Side-chain edits to a minibinder for lumazine synthase

The starting design was a 69-residue minibinder with three helices, modelled against a mostly helical face of 6,7-dimethyl-8-ribityllumazine synthase from a Patescibacteria bacterium. All structures and binding effects described here were computed, not measured.

Target sequence: MVRIYQGKAKGYGVKVGLVVARFNEPITYTLLAEAQKALLKQGVEDEDIIIAFVPGALEIPQAILKMMRHHELDTVIALGAVIKGETAHFEHVAREACRGITIITTTLETPIINGILTTYDSDQAITRAVDDKKGEEFALAALEMVDLYKEM

Starting binder: MRKKTFREYLEELVDEIEPAFRRALARGASDAEIFAAFRRVVDRVYERQLRENPGEEPPPLLLYLHRRR

Folding the sequences together gives this model.
């Protein structure tokens, strides 16, 4: 018989880490405010949220590992924004940051939500952060994954 | 007249960011002008929190966002 698992976005008792890139801070801080608001609304306690700010997206994977080594966390949410410049540098930054997060998620059993936005301009980044409420979406996804892992 | 919680100030920050960004985009704002618009929203919510809670330490996240220049 098929077994079906699906988590719910429940925040009670959940300990959350947030690793936030400062580069493109109007975008990433908007994501952070939305995520934190959503976590609190779902029942996560203020004292169960840990936030680390890093210079840019490339520093996110190492900060996740450091945070998890020193804190008991049920999930970590990465928040970043990589916006196209005049060169291909932004594509390399986005690729390496996301690769680093993927490696962590295949190595650890703690859900890590990749909330690094990669866009071609600031208008797209603002649309994702503000209109699409991606910070809220990332927070709800994190709680869903925590609940899913508990059920499995 | 009850005291707002930290979550309620976060809600105000989120709610005020959207129209500020939309106004900036409608003007064709540069990235620097978008940054300035965001900073004005942060400063406004921070100052409101100070006025409404005289003598109290501001929430750590609001203080951090306000001081980050």

The binder's first helix ran from target Leu40, past Ala33, to a hydrophobic patch at target Ile126 and Val130, bordered by Asp123, Asp131 and Lys133. Its second helix covered target Glu25, Pro26 and Tyr29, and its third reached target Leu32 and Phe53. Each design was compared with the parent sequence, meaning the best one so far.

The first design carried F21V/L61R. Binder Phe21 had rested on target Pro26, Ile126 and Val130, and binder Leu61 on target Leu32. Predicted binding was weaker. No reliable pose emerged, but shrinking one hydrophobic side chain or giving the other a charge could each have cost packing.

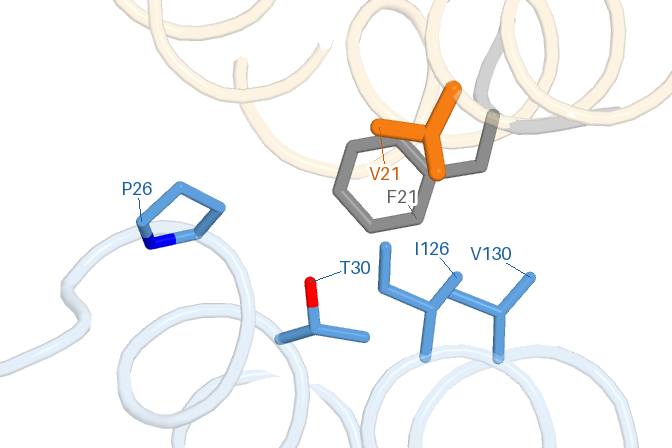
F21V beside target Pro26, Ile126 and Val130, with the old side chain gray, the new one orange and target residues blue. Here and below, any dashes link polar atoms that lie close in one sampled model; the discussion ignores those that don't recur across predictions.

F35N/Y64I replaced two binder aromatics: Phe35, which lay against target Glu25 and Pro26, and Tyr64, which met target Phe53. The design ranked worse. Its placement was uncertain, and the loss of either ring may have been responsible.

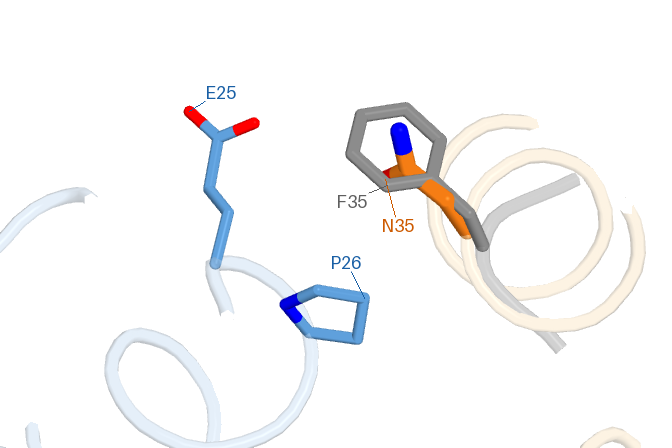
F35N beside target Glu25 and Pro26.

In F6H/D31E, binder Phe6 had touched target Gln36 and Leu40, while binder Asp31 had hydrogen-bonded to target Ser122. The pair was predicted to be harmful. Without a dependable pose, a more polar ring and an overlong acid both remained possible causes.

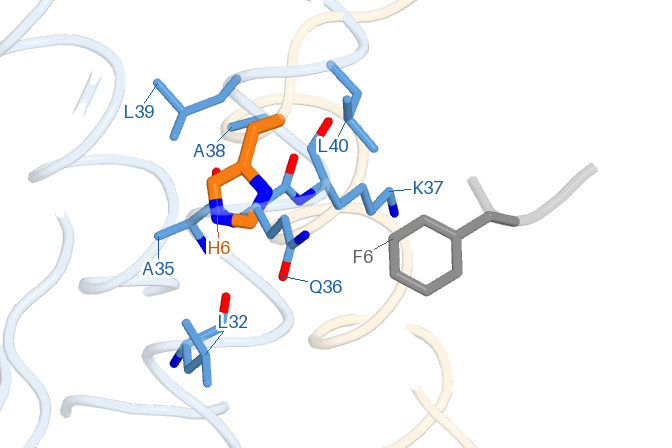
F6H laid onto the parent's pose, near target Gln36 and Leu40.

F21L/L25K changed binder Phe21, on target Pro26, Ile126 and Val130, and binder Leu25, on target Asp123 and Ile126. This design was predicted to bind more tightly and became the parent sequence. Both new residues kept those contacts, and Lys25 added a hydrogen bond to target Thr127 and a salt bridge to target Asp131. Lysine can pack with its carbon chain while its tip pairs with an acid, which probably suited this patch's acidic rim, although the two edits were not tested apart.

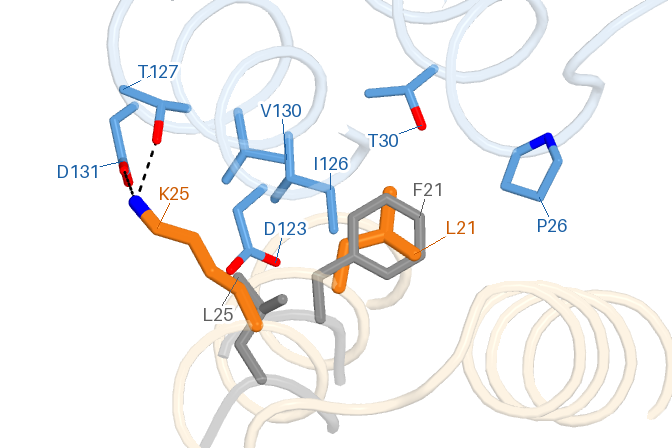
F21L/L25K among target Pro26, Asp123, Ile126, Thr127, Val130 and Asp131.

F38G removed the binder ring that covered target Pro26 and Tyr29. Predicted binding was weaker. The complex could not be modelled reliably; glycine likely left a gap, and its flexibility may have loosened the second helix.

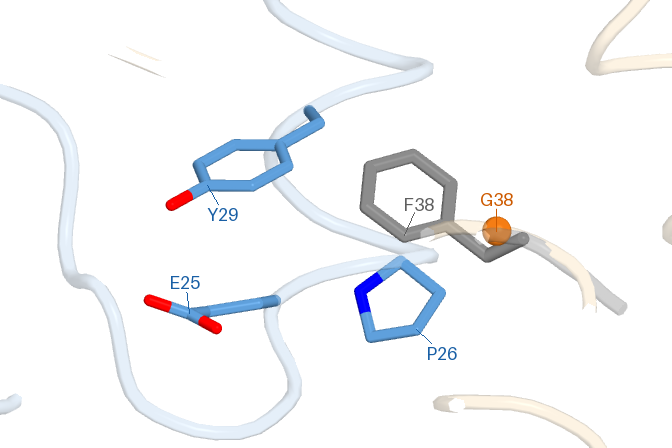
F38G near target Glu25, Pro26 and Tyr29.

Next came F6Y/R22K. In the parent sequence, binder Phe6 touched target Leu40 and Asp46, and binder Arg22 formed a salt bridge with target Asp131. The design ranked far worse. Both edits were chemically conservative, and no trustworthy pose was available to explain the drop.

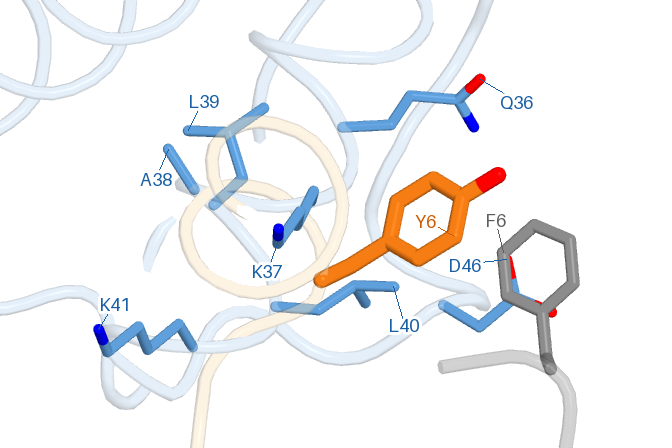
F6Y overlaid on the parent's pose, near target Leu40 and Asp46.

F6K put a flexible, charged chain in place of the same ring by target Leu40 and Asp46. It was predicted to bind much more weakly. Its position on the target was unresolved, but along with the histidine and tyrosine variants, it suggested a preference for a nonpolar side chain here.

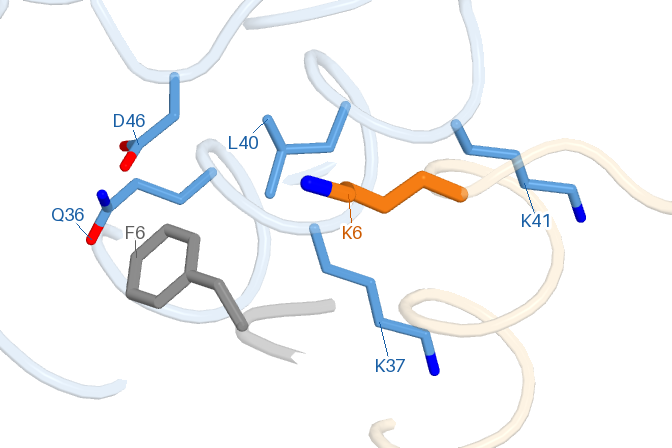
F6K overlaid on the parent's pose, near target Lys37, Leu40 and Asp46.

L21I exchanged binder Leu21, in contact with target Pro26, Ile126 and Val130, for its isomer. Predicted binding was far weaker, with no convincing pose. Isoleucine branches closer to the backbone, which may have suited the helix or the patch less well.

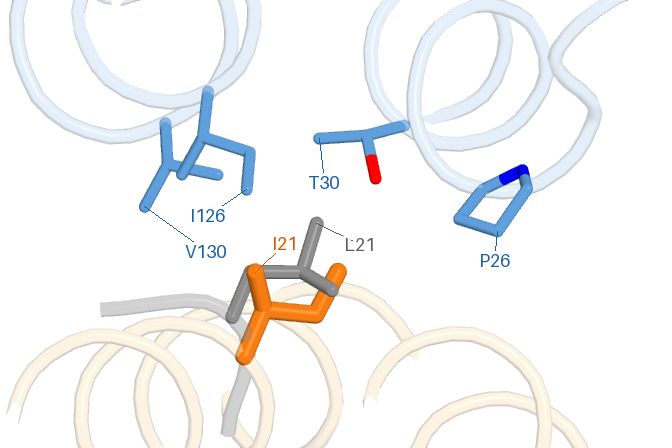
L21I facing target Pro26, Thr30, Ile126 and Val130.

F35H changed the binder ring lying on target Glu25 and Pro26. The edit was predicted to be helpful and was carried forward. His35 touched the same residues, so the contacts alone did not explain the gain. Perhaps a polar ring sat more comfortably beside the glutamate while keeping a flat packing surface that the earlier asparagine lacked.

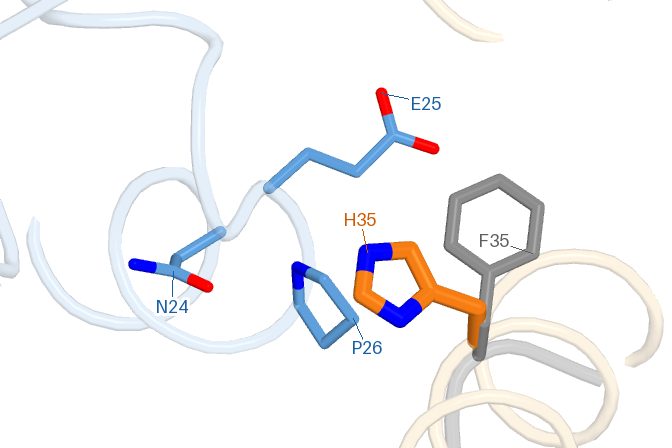
F35H beside target Asn24, Glu25 and Pro26.

E11L/K25T altered binder Glu11, which leaned on target Lys37, and binder Lys25, which engaged target Asp123, Ile126, Thr127 and Asp131. The design ranked far worse. It could not be placed with confidence, but threonine lacks lysine's reach and charge, and leucine offers no attraction to the charge on Lys37.

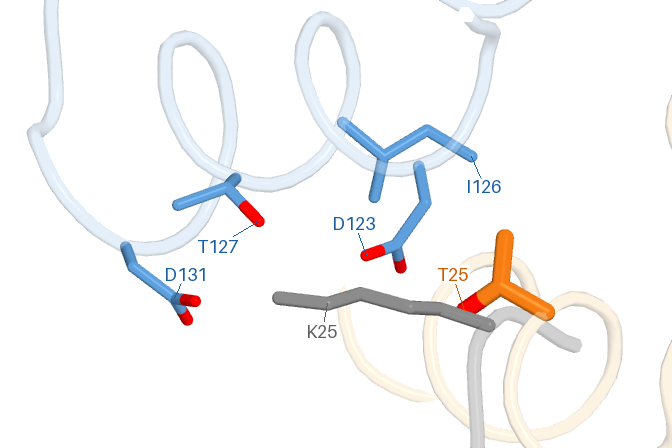
K25T near target Asp123, Ile126, Thr127 and Asp131.

L21W/R39N replaced binder Leu21, on target Pro26, Ile126 and Val130, and binder Arg39, salt-bridged to target Glu25. Predicted binding was much weaker. Trp21 kept leucine's partners, reached target Ile27 and hydrogen-bonded to target Thr30, but Asn39 made no lasting contact. Binder Asp31 and Ile34 also let go of target Ser122 and Ile126, respectively. The bulky ring may have displaced the second helix, the lost salt bridge may have released it, or both.

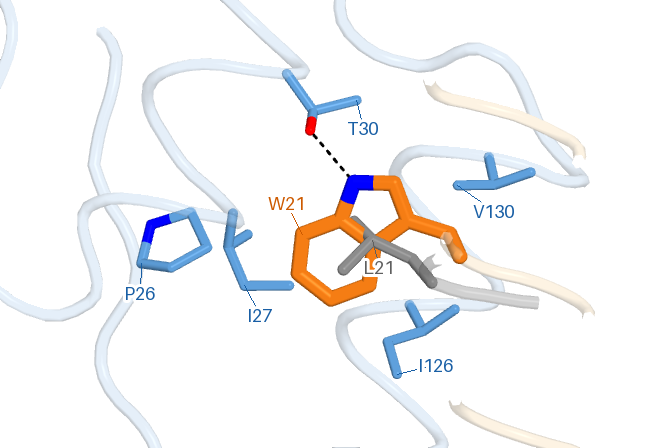
L21W among target Pro26, Ile27, Thr30, Ile126 and Val130.

In E18Y/P59A, binder Glu18 had touched target Val130 and paired with target Lys133, while lying near the like charge of target Glu34. Binder Pro59, in a loop, had no steady partner. The design was predicted to bind much more tightly, and both edits entered the parent sequence. Tyr18 lay against target Glu34, Val130 and Lys133 and hydrogen-bonded to Glu34. Trading repulsion for a hydrogen bond and broader packing plausibly outweighed the lost salt bridge. Ala59 stayed off the target, though it may have contributed through the loop.

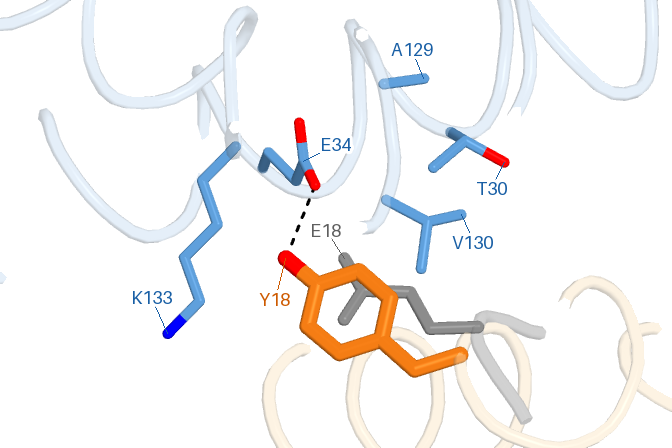
E18Y beside target Glu34, Val130 and Lys133.

Q49H/L65R changed binder Gln49, which had no persistent target contact, and binder Leu65, which rested on target Tyr29. It ranked far worse. Neither new residue held on to the target, making lost hydrophobic packing on Tyr29 the likelier, though unproven, cause.

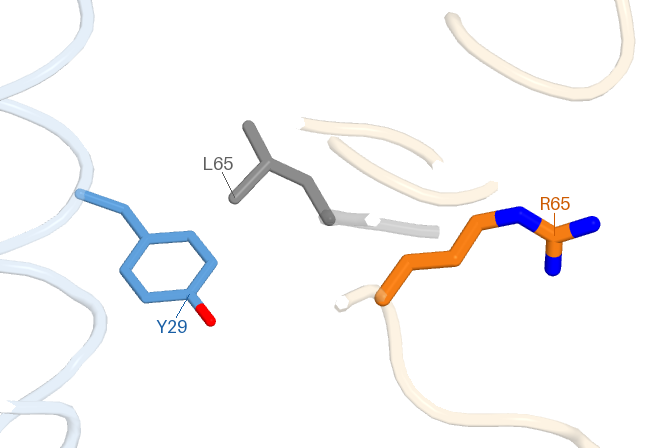
L65R near target Tyr29.

E11M took the charge from binder Glu11, next to target Lys37. The edit was predicted to be very harmful. Met11 still touched Lys37, and binder Arg68 even gained contacts with target Glu25 and Tyr29, so the contacts gave no clear explanation. The glutamate may have supplied electrostatic attraction without a defined salt bridge.

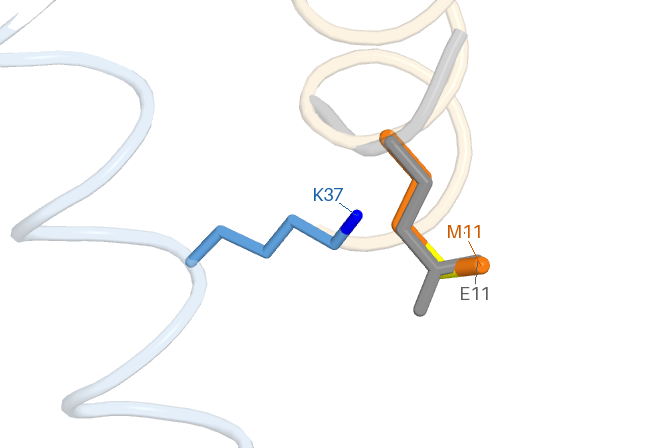
E11M beside target Lys37.

K25L restored the original leucine where binder Lys25 had lain along target Asp123 and Ile126 and bonded to target Thr127 and Asp131. Predicted binding was far weaker. Leucine retained the packing but lost the hydrogen bond and salt bridge. This reversion isolated the position and pointed to lysine's charged tip as the valuable part.

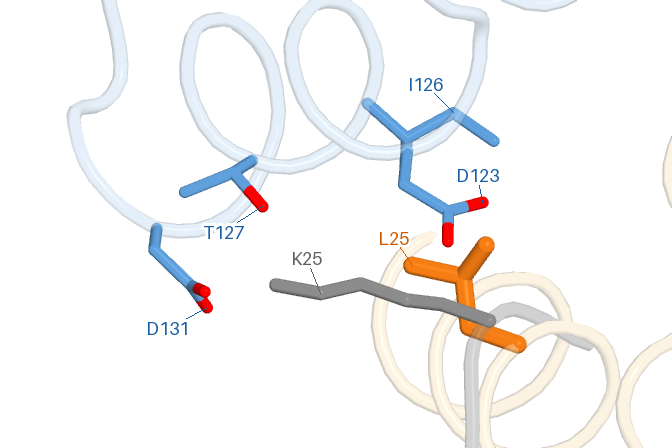
K25L near target Asp123, Ile126, Thr127 and Asp131.

L10M replaced binder Leu10, nestled among target Ala33, Gln36 and Lys37. The design ranked worse. Met10 kept only Ala33, while binder Phe6 left target Leu40 and binder Arg39 lost its bridge to target Glu25. Leucine's branched end probably filled this site better.

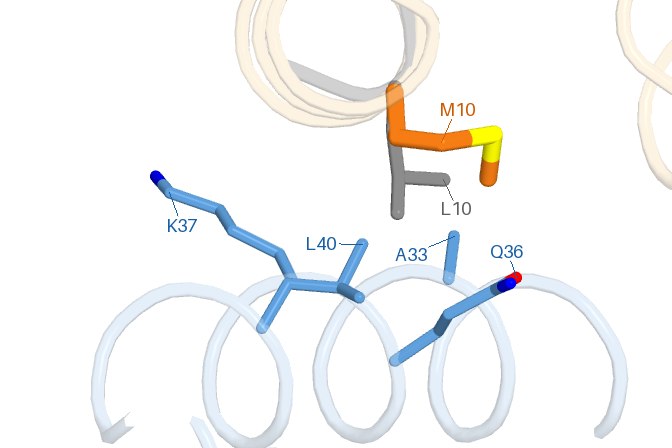
L10M among target Ala33, Gln36, Lys37 and Leu40.

E11H/R39K edited binder Glu11, against target Lys37, and binder Arg39, paired with target Glu25. It was predicted to bind far more weakly. His11 touched and hydrogen-bonded to Lys37, but Lys39 found no stable partner despite keeping the positive charge. Losing the acid, arginine's longer reach, or both could have been responsible.

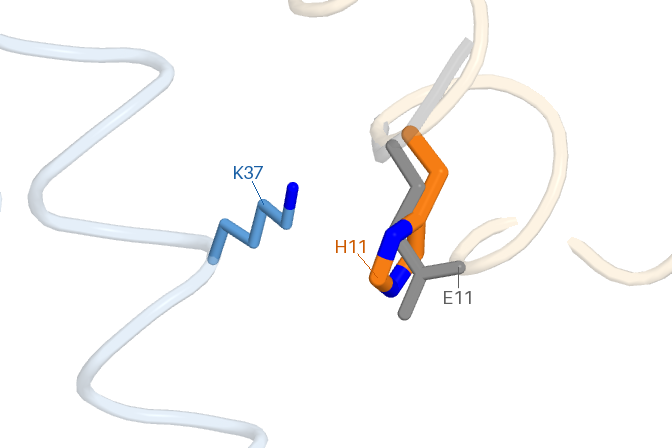
E11H beside target Lys37.

In L21I/R22K, both original binder residues had touched target Val130, and Arg22 had also paired with target Asp131. The design ranked far worse. Those contacts survived and Ile21 added target Ile126, although binder Ile34 lost target Pro26. Such modest changes hardly explained the result, but it agreed with the earlier prediction for L21I alone.

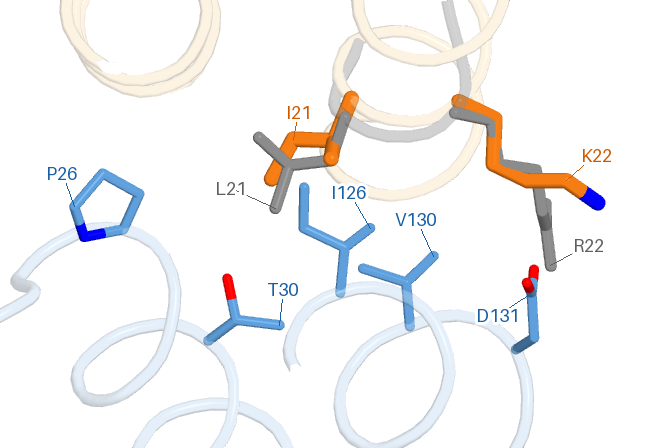
L21I/R22K near target Pro26, Ile126, Val130 and Asp131.

L21I/R39D changed binder Leu21, on target Val130, and reversed the charge of binder Arg39, the partner of target Glu25. Predicted binding was much weaker. Ile21 touched target Ile126 and Val130, Asp39 made no steady contact, and binder Lys25 lost its hold on target Ile126 and Asp131. Repulsion from Glu25 may have compounded the cost of isoleucine.

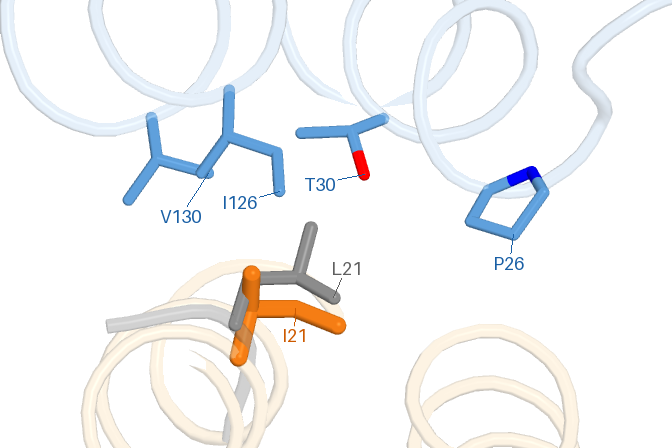
L21I beside target Pro26, Thr30, Ile126 and Val130.

The best design overall carried E18Y/F21L/L25K/F35H/P59A. It ranked far better than the starting design, and its interface was predicted with confidence.

Final binder: MRKKTFREYLEELVDEIYPALRRAKARGASDAEIHAAFRRVVDRVYERQLRENPGEEPAPLLLYLHRRR

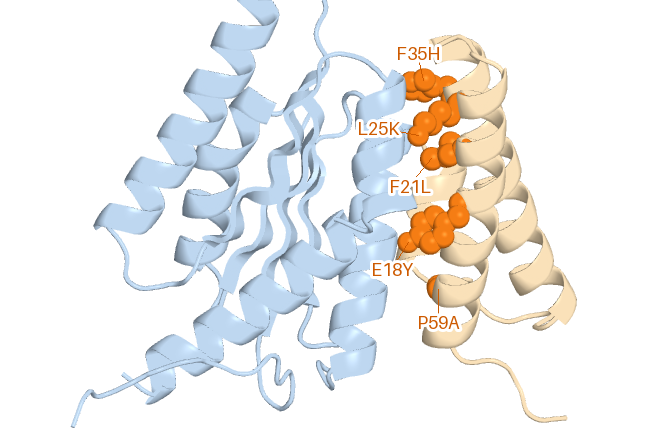
The final complex, with the target pale blue, the binder pale orange and side chains that differ from the start as orange spheres.

Against this target, the predictions favored side chains that packed around Ile126 and Val130 while bonding to the surrounding acids. On the binder, that meant tyrosine at 18 for target Glu34, lysine at 25 for target Thr127 and Asp131, and the retained arginine at 22, also for Asp131. Binder position 21 did best with leucine. Further along the first helix, the predictions favored binder Phe6 on target Leu40, binder Leu10 by target Ala33, and a glutamate at 11 facing target Lys37.

Around target Glu25, Pro26 and Tyr29, the favored binder had a polar ring in His35, hydrophobic cover from Phe38 and Leu65, and a salt bridge from Arg39. Binder Leu61 and Tyr64 extended the packing to target Leu32 and Phe53. The evidence for binder positions 22, 39, 61, 64 and 65 came only from paired edits and was less certain.

The predictions argued against putting charges at the binder's hydrophobic contacts, branching near the backbone at 21, removing the ring at 38, and neutralizing 11 or 25. Even swaps between similar residues often ranked worse, suggesting that shape and reach mattered here as well as chemical class.